The target, a ferroxidase from Leotiomyceta (possibly a single domain of it): MPSPLAGAKPVDLTQAQYHDLADEFLDLVLAKFEEKQDEQGEIDVEYSSGVMTVKIPNLGVYIINKQPPNRQIWLSSPVSGPRRFDYVIVSDGQDEKQDSGMGDWICIRDGQKLTDILRKETGAVLDDPSSVRN

The starting design, a 72-residue minibinder: HLTPEEKREEIRQLAEDSYERITAVKKQLKAAIEKAGYEPGSPEHKRALRFLRRVLGIMIQNLLRVLPAAMQ

Predicted structure:
Amino acid sequence: MPSPLAGAKPVDLTQAQYHDLADEFLDLVLAKFEEKQDEQGEIDVEYSSGVMTVKIPNLGVYIINKQPPNRQIWLSSPVSGPRRFDYVIVSDGQDEKQDSGMGDWICIRDGQKLTDILRKETGAVLDDPSSVRN
Amino acid sequence: HLTPEEKREEIRQLAEDSYERITAVKKQLKAAIEKAGYEPGSPEHKRALRFLRRVLGIMIQNLLRVLPAAMQ
């Protein structure tokens, strides 16, 4: 189901800004799946050259990759299929996010957040990058 | 041309094939490095690990070349 974020306007990112934001996000995702790999040895994560593969038993293989020409992150989910995410600064509930450039990776077609999809399908809960993963 | 279900299956198969190939090569190279018996931290061991990372990076880049077509 589309959320209120469907059709939201992506931030106009420079190439450098895109890489900074995408790398920061994917580093958090990698750290979370490495944690899960340590806890459950059957999960297998690999990240190289802007592409992450995560094998999760009984679900299949996730691919999460940078797509610099579009300033996007792409997801291939064995559960929900392919989605493309743009970086969006969300005003709804945003009082908790100060003017520090914080936003979310959003699928514009349906308003889904990449963090929400990963949480719902895989159980990976990503923390605020400013609070823990420094 | 492809229905959403067909596209999802194509991407799923691409992901599985890529994972299997990457994992097989990673295992083979790690086993070869272990069999060579290089001292951990030695120049030889470091070179071997850099070679492993380079090979995996090339395989990942090849996946990036085919993935956009499947995502269309």
């Amino acid at each position: 189901m589309p959320s209120p974020l469907a059709g939201a306007k992506p931030v106009d990112l420079t190439q450098a800004q895109y890489h900074d934001l995408a790398d920061e996000f994917l580093d958090l995702v990698l750290a979370k799946f490495e944690e899960k790999q340590d806890e459950q040895g059957e999960i297998d994560v690999e990240y190289s050259s802007g592409v992450m593969t995560v094998k999760i038993p009984n679900l299949g293989v996730y691919i999460i990759n940078k797509q610099p020409p579009n300033r996007q992150i792409w997801l291939s989910s064995p559960v929900s299929g392919p989605r493309r995410f743009d970086y969006v600064i969300v005003s709804d509930g945003q009082d908790e996010k100060q003017d520090s450039g914080m936003g979310d990776w959003i699928c514009i077609r349906d308003g889904q957040k990449l963090t929400d999809i990963l949480r719902k399908e895989t159980g990976a809960v990503l923390d605020d990058p400013s609070s823990v993963r420094n | 041309h492809l229905t959403p279900e067909e596209k999802r299956e194509e991407i799923r198969q691409l992901a599985e094939d890529s994972y299997e190939r990457i994992t097989a090569v990673k295992k083979q190279l790690k086993a070869a490095i272990e069999k060579a018996g290089y001292e951990p931290g030695s120049p030889e061991h470091k070179r071997a690990l850099r070679f492993l990372r380079r090979v995996l990076g090339i395989m990942i880049q090849n996946l990036l070349r085919v993935l956009p077509a499947a995502m269309q």

The site lay mostly on the target's strands. It offered nonpolar side chains (V51, V61, I63, W74, P82), charged ones (D44, E46, K55, R84) and small polar ones (S48, T53, N65, S76). The binder had two main helices and, at the outset, no reliable placement on the target. Every structure here, and every gain, loss or tie, was estimated by computation rather than measured. Each mutant was built on, and compared with, the best design up to that point, which I call the working design.

## Mutant 1: A15→I

With A15→I applied, binding to the target was presumably reduced. This substitution in the binder's first helix replaced a methyl group with a larger, branched side chain. Extra nonpolar bulk can help when there is a hollow to fill, but neither version docked convincingly, so there were no contacts to explain the drop.

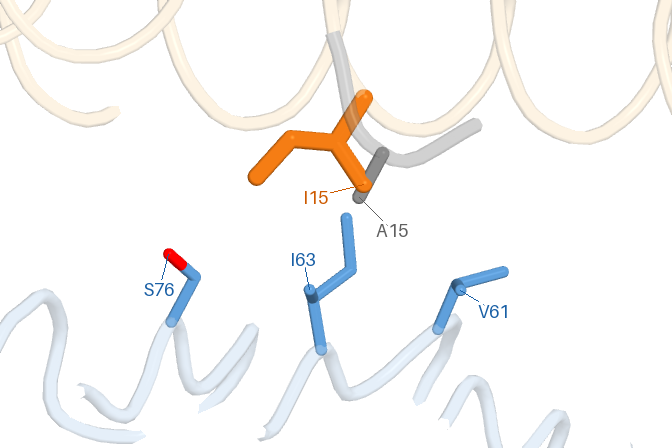
A15→I near target V61, I63 and S76, with the old side chain in gray, the new one in orange and the target's residues in blue. Each close-up shows one of several predicted models, with close polar atoms joined by dashes; a bond that most other predictions lack is treated as absent in the text.

## Mutant 2: K26→Y

The predicted verdict on K26→Y was affinity-reducing. Farther along the first helix, it traded a flexible, positively charged side chain for a neutral aromatic one. The binder still had no dependable placement, so the loss could not be traced to a particular interaction.

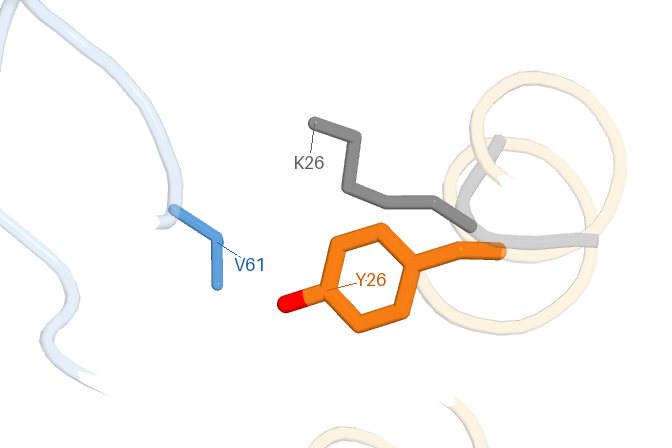
K26→Y near target V61, with the old binder laid onto the new pose.

## Mutant 3: E16→F

According to the structural model, E16→F decreased binding to the target. It removed a negative charge from the first helix and added a hydrophobic ring. As with the earlier mutants, a larger or greasier side chain did not settle the binder onto the target, and the cause of the decline remained unclear.

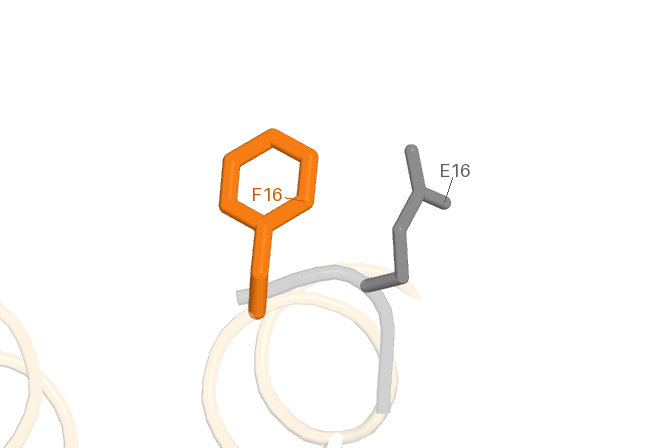
E16→F, with the old binder laid onto the new pose and no target residue close enough to draw.

## Mutant 4: I60→K

Against the target, I60→K made for a better predicted binder, and the complex now had a well-defined pose. From the second helix, the new lysine formed a salt bridge with target E46. It also hydrogen-bonded to the target's S48 side chain and to the backbone of S48 and V51, while packing against V51.

Lysine suits such a spot because its carbon chain can lie on a nonpolar surface while its charged tip donates hydrogen bonds to a cluster of oxygens. Isoleucine can only do the packing. These directional interactions probably fixed the binder in place, and K60 became part of the working design.

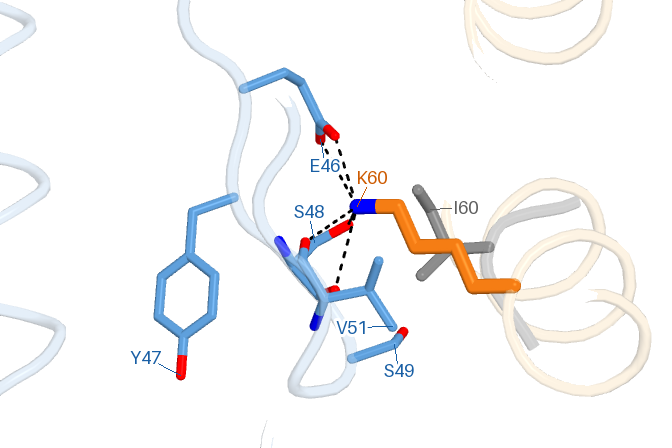
I60→K beside target E46, Y47, S48, S49 and V51.

## Mutant 5: I11→M

I11→M was likely a wash. In the binder's first helix, I11 had rested against target S76 and P82, whereas methionine kept only the S76 contact. The position apparently tolerated a nonpolar side chain of similar size and different shape. With nothing gained, the working design kept I11.

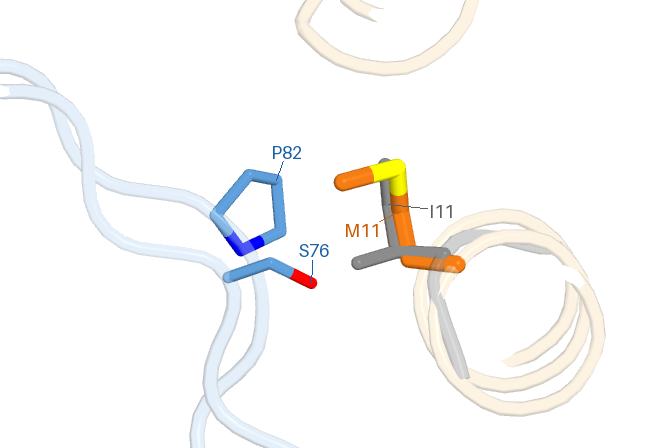
I11→M beside target S76 and P82.

## Mutant 6: Y19→L

When Y19→L went into the binder, predicted affinity for the target fell sharply. From the first helix, Y19 had hydrogen-bonded to target D44 and packed against D44, K55 and V61. With leucine there, the binder no longer had a credible pose.

Tyrosine combines a broad ring, good for covering a valine and the carbon chain of a lysine, with a hydroxyl that can donate to a carboxylate. Leucine is shorter and has neither feature. Y19 therefore looked like an anchor, although this mutant could not separate the value of the ring from that of the hydrogen bond.

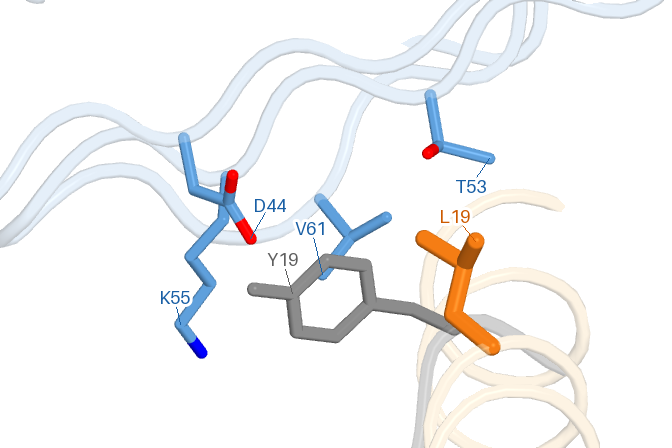
Y19→L with target D44, T53, K55 and V61, the mutant laid onto the earlier design's pose.

## Mutant 7: A70→L

With A70→L applied, binding was presumably enhanced. A70, in the binder's second helix, had made no consistent contact with the target, and leucine only grazed target P82. It may have added a little nonpolar cover at the edge of the interface, but so faint a contact does not explain the gain well. L70 was carried forward alongside K60.

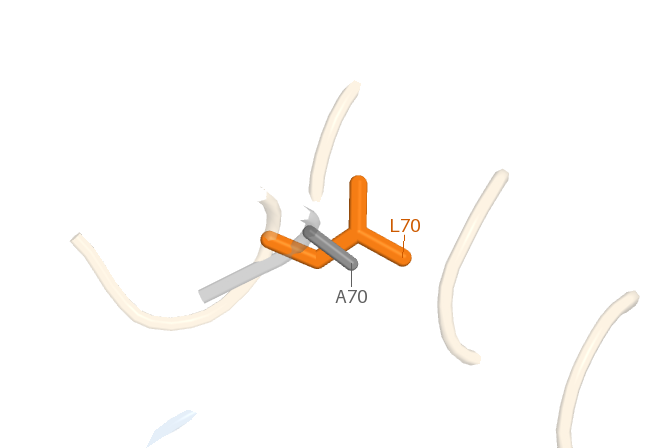
A70→L, with no target residue near enough to be drawn.

## Mutant 8: A24→G/R53→E

The double substitution A24→G/R53→E was predicted to be affinity-enhancing. Binder position 24, in the first helix, had no lasting contact with the target as either alanine or glycine. Binder position 53, in the second helix, went from no stable contact to a light brush with target S48. Elsewhere, binder E16 began to pack against target V61.

A small adjustment in how the helices sat could account for this, but the contacts offered little explanation. Neither substitution was tested alone, so neither can take the credit. Both joined the working design.

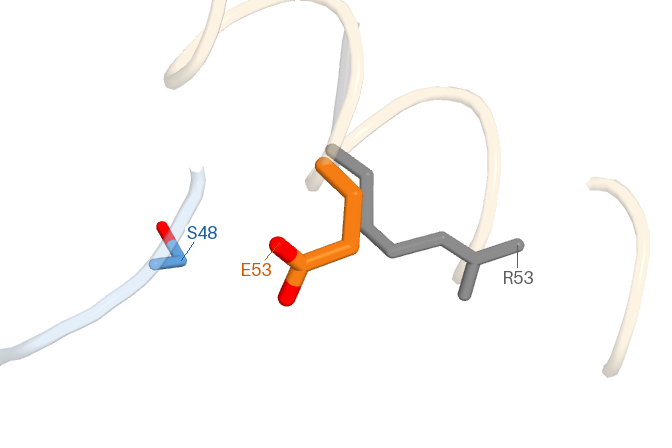
R53→E beside target S48.

## Mutant 9: L63→M

According to the structural model, L63→M decreased binding. In the binder's second helix, L63 had packed against the target's I63. Methionine kept that contact and also reached target V51, so touching more of the target did not help. Perhaps the more flexible methionine paid a higher price for being held still, or matched the surface less snugly than branched leucine. The working design retained L63.

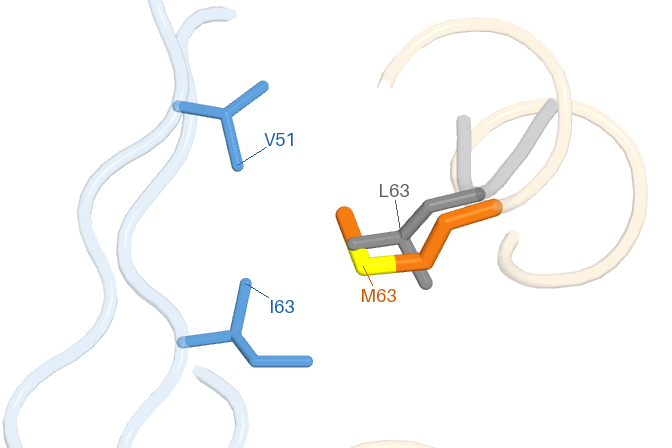
Binder L63→M beside target V51 and I63.

## Mutant 10: L64→Y

Against the target, L64→Y made for a much worse predicted binder. L64, also in the second helix, had packed against target V51 and N65. Tyrosine kept V51 but exchanged N65 for the target's T53 and I63.

The effects spread across the interface. Binder R12 gained packing on target P78, and binder Q61 gained a hydrogen bond to the backbone of target S49. Meanwhile, the binder lost the packing of I11 on target S76, Y19 on target D44, and its own L63 on target I63. The ring was probably too bulky for this spot and disturbed the fit of both helices.

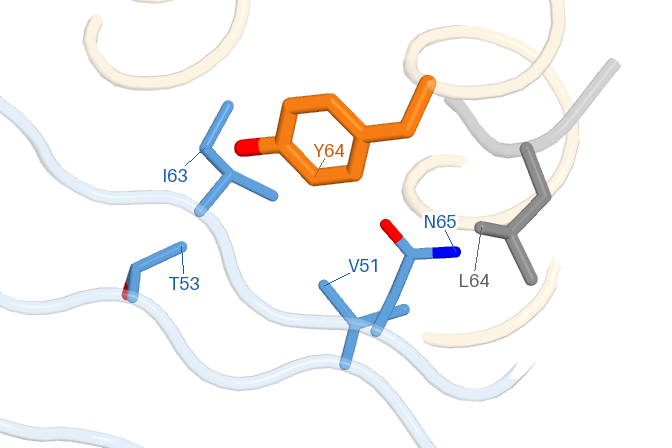
L64→Y among target V51, T53, I63 and N65.

## Mutant 11: L64→Y/Q72→T

L64→Y/Q72→T was likely a major setback. The tyrosine again lay against target V51, T53 and I63, in place of leucine's contacts with V51 and N65. At the binder's C-terminal end, residue 72 only skimmed target R84 as either glutamine or threonine.

Binder R12 again picked up target P78, but binder I11 came away from target S76 and P82, and binder A15 from target V61. Since L64→Y alone had already caused a large predicted loss, it was the probable cause here, and Q72→T did not rescue it.

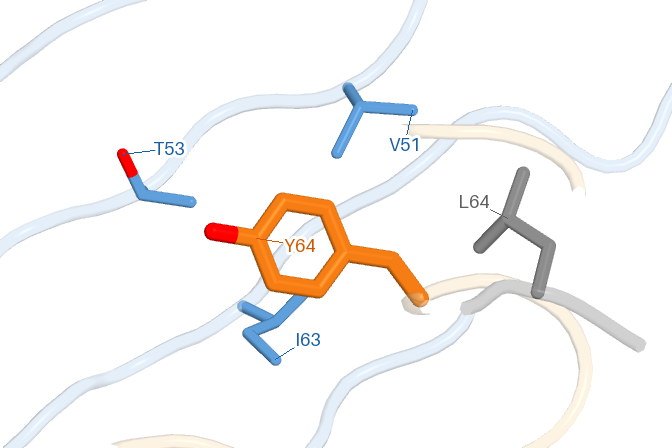
L64→Y with target V51, T53 and I63, the old binder laid onto the new pose.

## Mutant 12: L64→Q

Putting L64→Q into the binder made predicted affinity fall steeply. Glutamine held no steady contact where leucine had touched target V51 and N65, and the pose shifted. Binder R8 lost its packing on target G81, I11 lost target S76, and M71 lost its backbone hydrogen bond to target R84.

Glutamine is much closer to leucine in size than tyrosine is, but its polar amide is a poor partner for valine. Together, these mutants suggested that position 64 needed both nonpolar character and moderate size. L64 stayed.

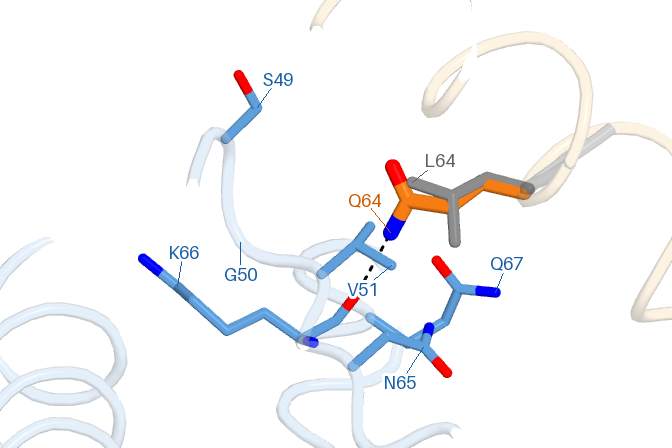
L64→Q with target S49, G50, V51, N65, K66 and Q67.

## Mutant 13: I22→K

With I22→K applied, binding was presumably much reduced. I22, in the first helix, had made only marginal contact with target E46. A lysine near that acid might seem to offer a salt bridge, yet the mutant had no trustworthy pose.

Losing such a slight contact hardly explains this. I22 may have helped the binder's helices pack together, or a second positive charge may have interfered with binder K60, which already paired with target E46. The working design kept its isoleucine.

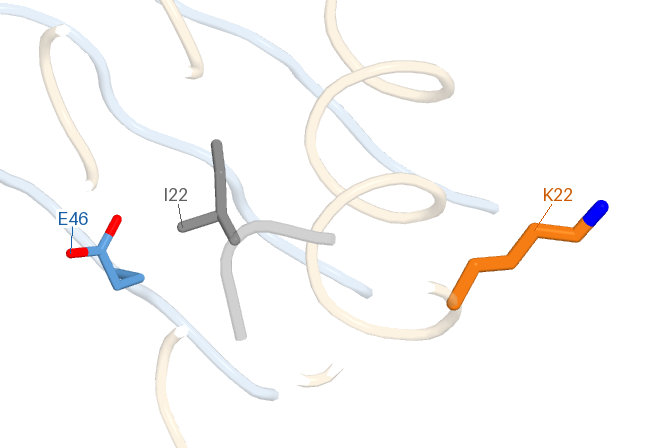
I22→K near target E46, with the mutant laid onto the earlier design's pose.

## Mutant 14: K60→F/L63→M

The prediction for K60→F/L63→M was strongly affinity-reducing. Binder F60 packed against target E46, S48, V51 and T53, but lysine's salt bridge and all its hydrogen bonds were gone. Binder M63 touched the target's I63, as leucine had, and binder M71 lost its backbone hydrogen bond to target R84.

L63→M alone had done less damage, which suggested that K60→F added to the loss. That fitted the poor showing of the original isoleucine at position 60: a hydrophobic side chain can cover these target oxygens but cannot hydrogen-bond to them. Neither substitution was kept.

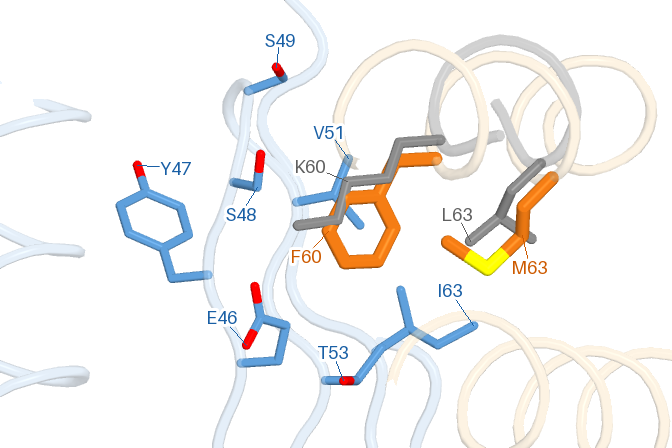
Binder K60→F/L63→M with target E46, Y47, S48, S49, V51, T53 and I63.

## Mutant 15: R8→Q

According to the structural model, R8→Q left binding essentially unaffected. Near the start of the first helix, R8 had lain against target G81. Glutamine instead hydrogen-bonded to the backbone of target S77 and P78, while binder R12 gained packing and a backbone hydrogen bond at target P78.

The extra hydrogen bonds brought no net benefit, possibly because at an exposed edge they merely replace bonds to water. R8 remained in the working design.

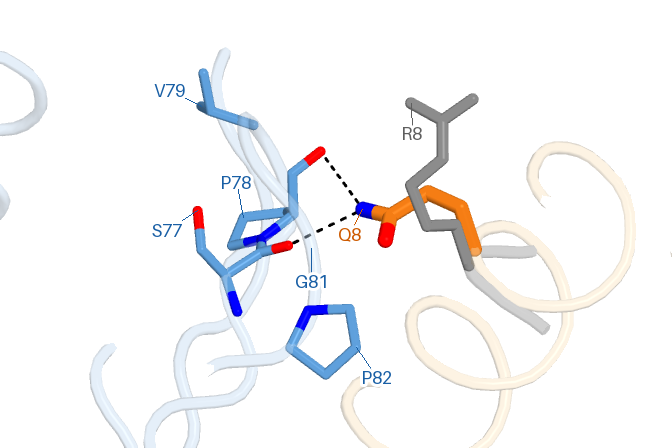
R8→Q beside target S77, P78, V79, G81 and P82.

## Mutant 16: Y19→L

Against the target, Y19→L again made for a far worse predicted binder, this time in a design that also carried G24, E53 and L70. The tyrosine's hydrogen bond to target D44 and its packing on D44, K55 and V61 gave way to a complex with no reliable pose. The intervening gains had apparently not made Y19 any less necessary.

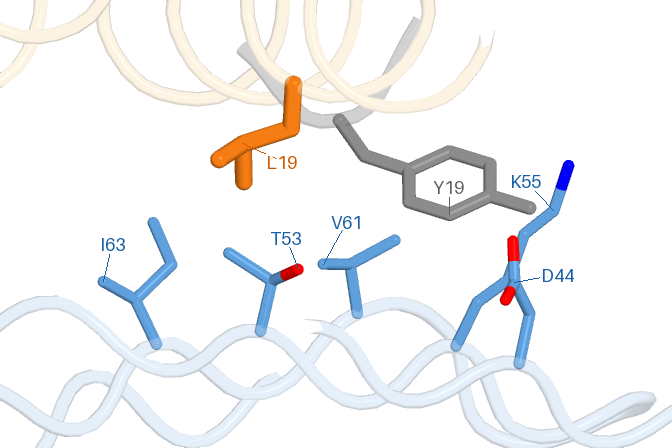
Y19→L with target D44, T53, K55, V61 and I63.

## Mutant 17: Y19→R

Y19→R was likely a setback. Arginine could in principle have paired with target D44, but the binder adopted a different pose, in which R19 made no persistent contact with the target. The neighboring positive charge of target K55 may have discouraged it, and arginine lacks the ring that had covered target V61. Neither a purely nonpolar side chain nor a charged one had replaced tyrosine, so Y19 stayed.

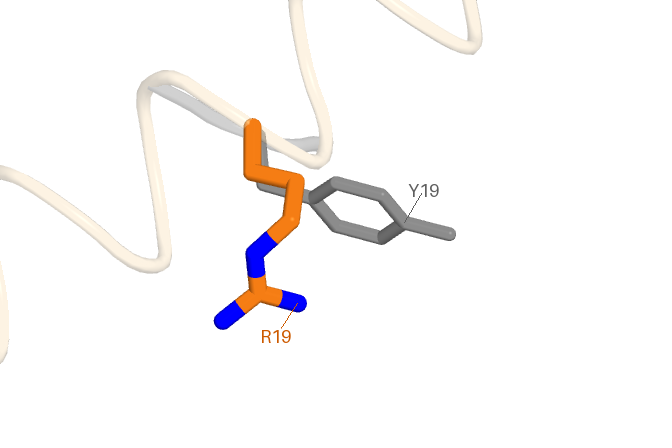
Y19→R, with the old binder laid onto the new pose and no target residue within drawing range.

## The overall best design

The best design was mutant 8, which carried A24→G/R53→E/I60→K/A70→L. It had a confidently modelled interface and was predicted to bind far better than the starting design.

Its sequence: HLTPEEKREEIRQLAEDSYERITGVKKQLKAAIEKAGYEPGSPEHKRALRFLERVLGIMKQNLLRVLPALMQ

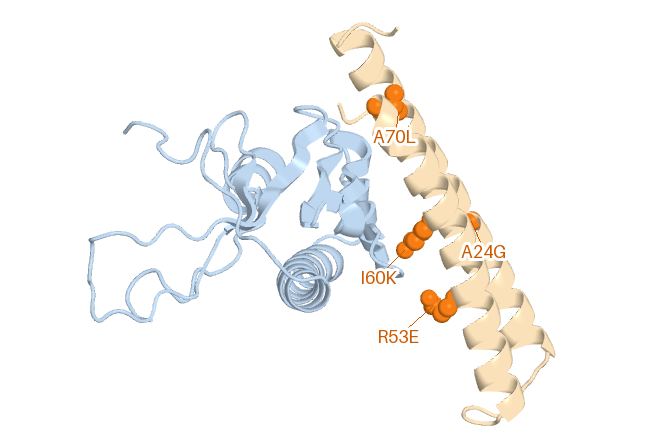
The whole final complex, with the target in pale blue, the binder in pale orange and the side chains that differ from the start as orange spheres.

## What this target wants

The predictions favored a binder with an anchor on each helix. One was K60, whose charged tip met target E46, S48 and the nearby backbone. The other was Y19, whose ring and hydroxyl suited target D44, K55 and V61. The final model also had salt bridges from binder E16 to target K55 and from binder K26 to target E46.

Around these, the predictions favored well-fitted nonpolar side chains, especially binder L63 on target I63 and binder L64 on target V51 and N65. Binder A15 sat on target V61 and I63, though its only replacement was tried before there was a reliable pose. Binder P68 and M71 covered target W74, with M71 also touching target P82 and making a backbone hydrogen bond to target R84. L70 and the G24/E53 pair were worth keeping, for reasons the contacts left unclear, while positions 8 and 11 tolerated glutamine and methionine respectively.

The models argued against a hydrophobic residue at binder position 60, leucine or arginine at 19, lysine at 22, methionine at 63, and a bulky or polar side chain at 64. Matching each side chain's shape and polarity to its patch of the target counted for more than adding contacts.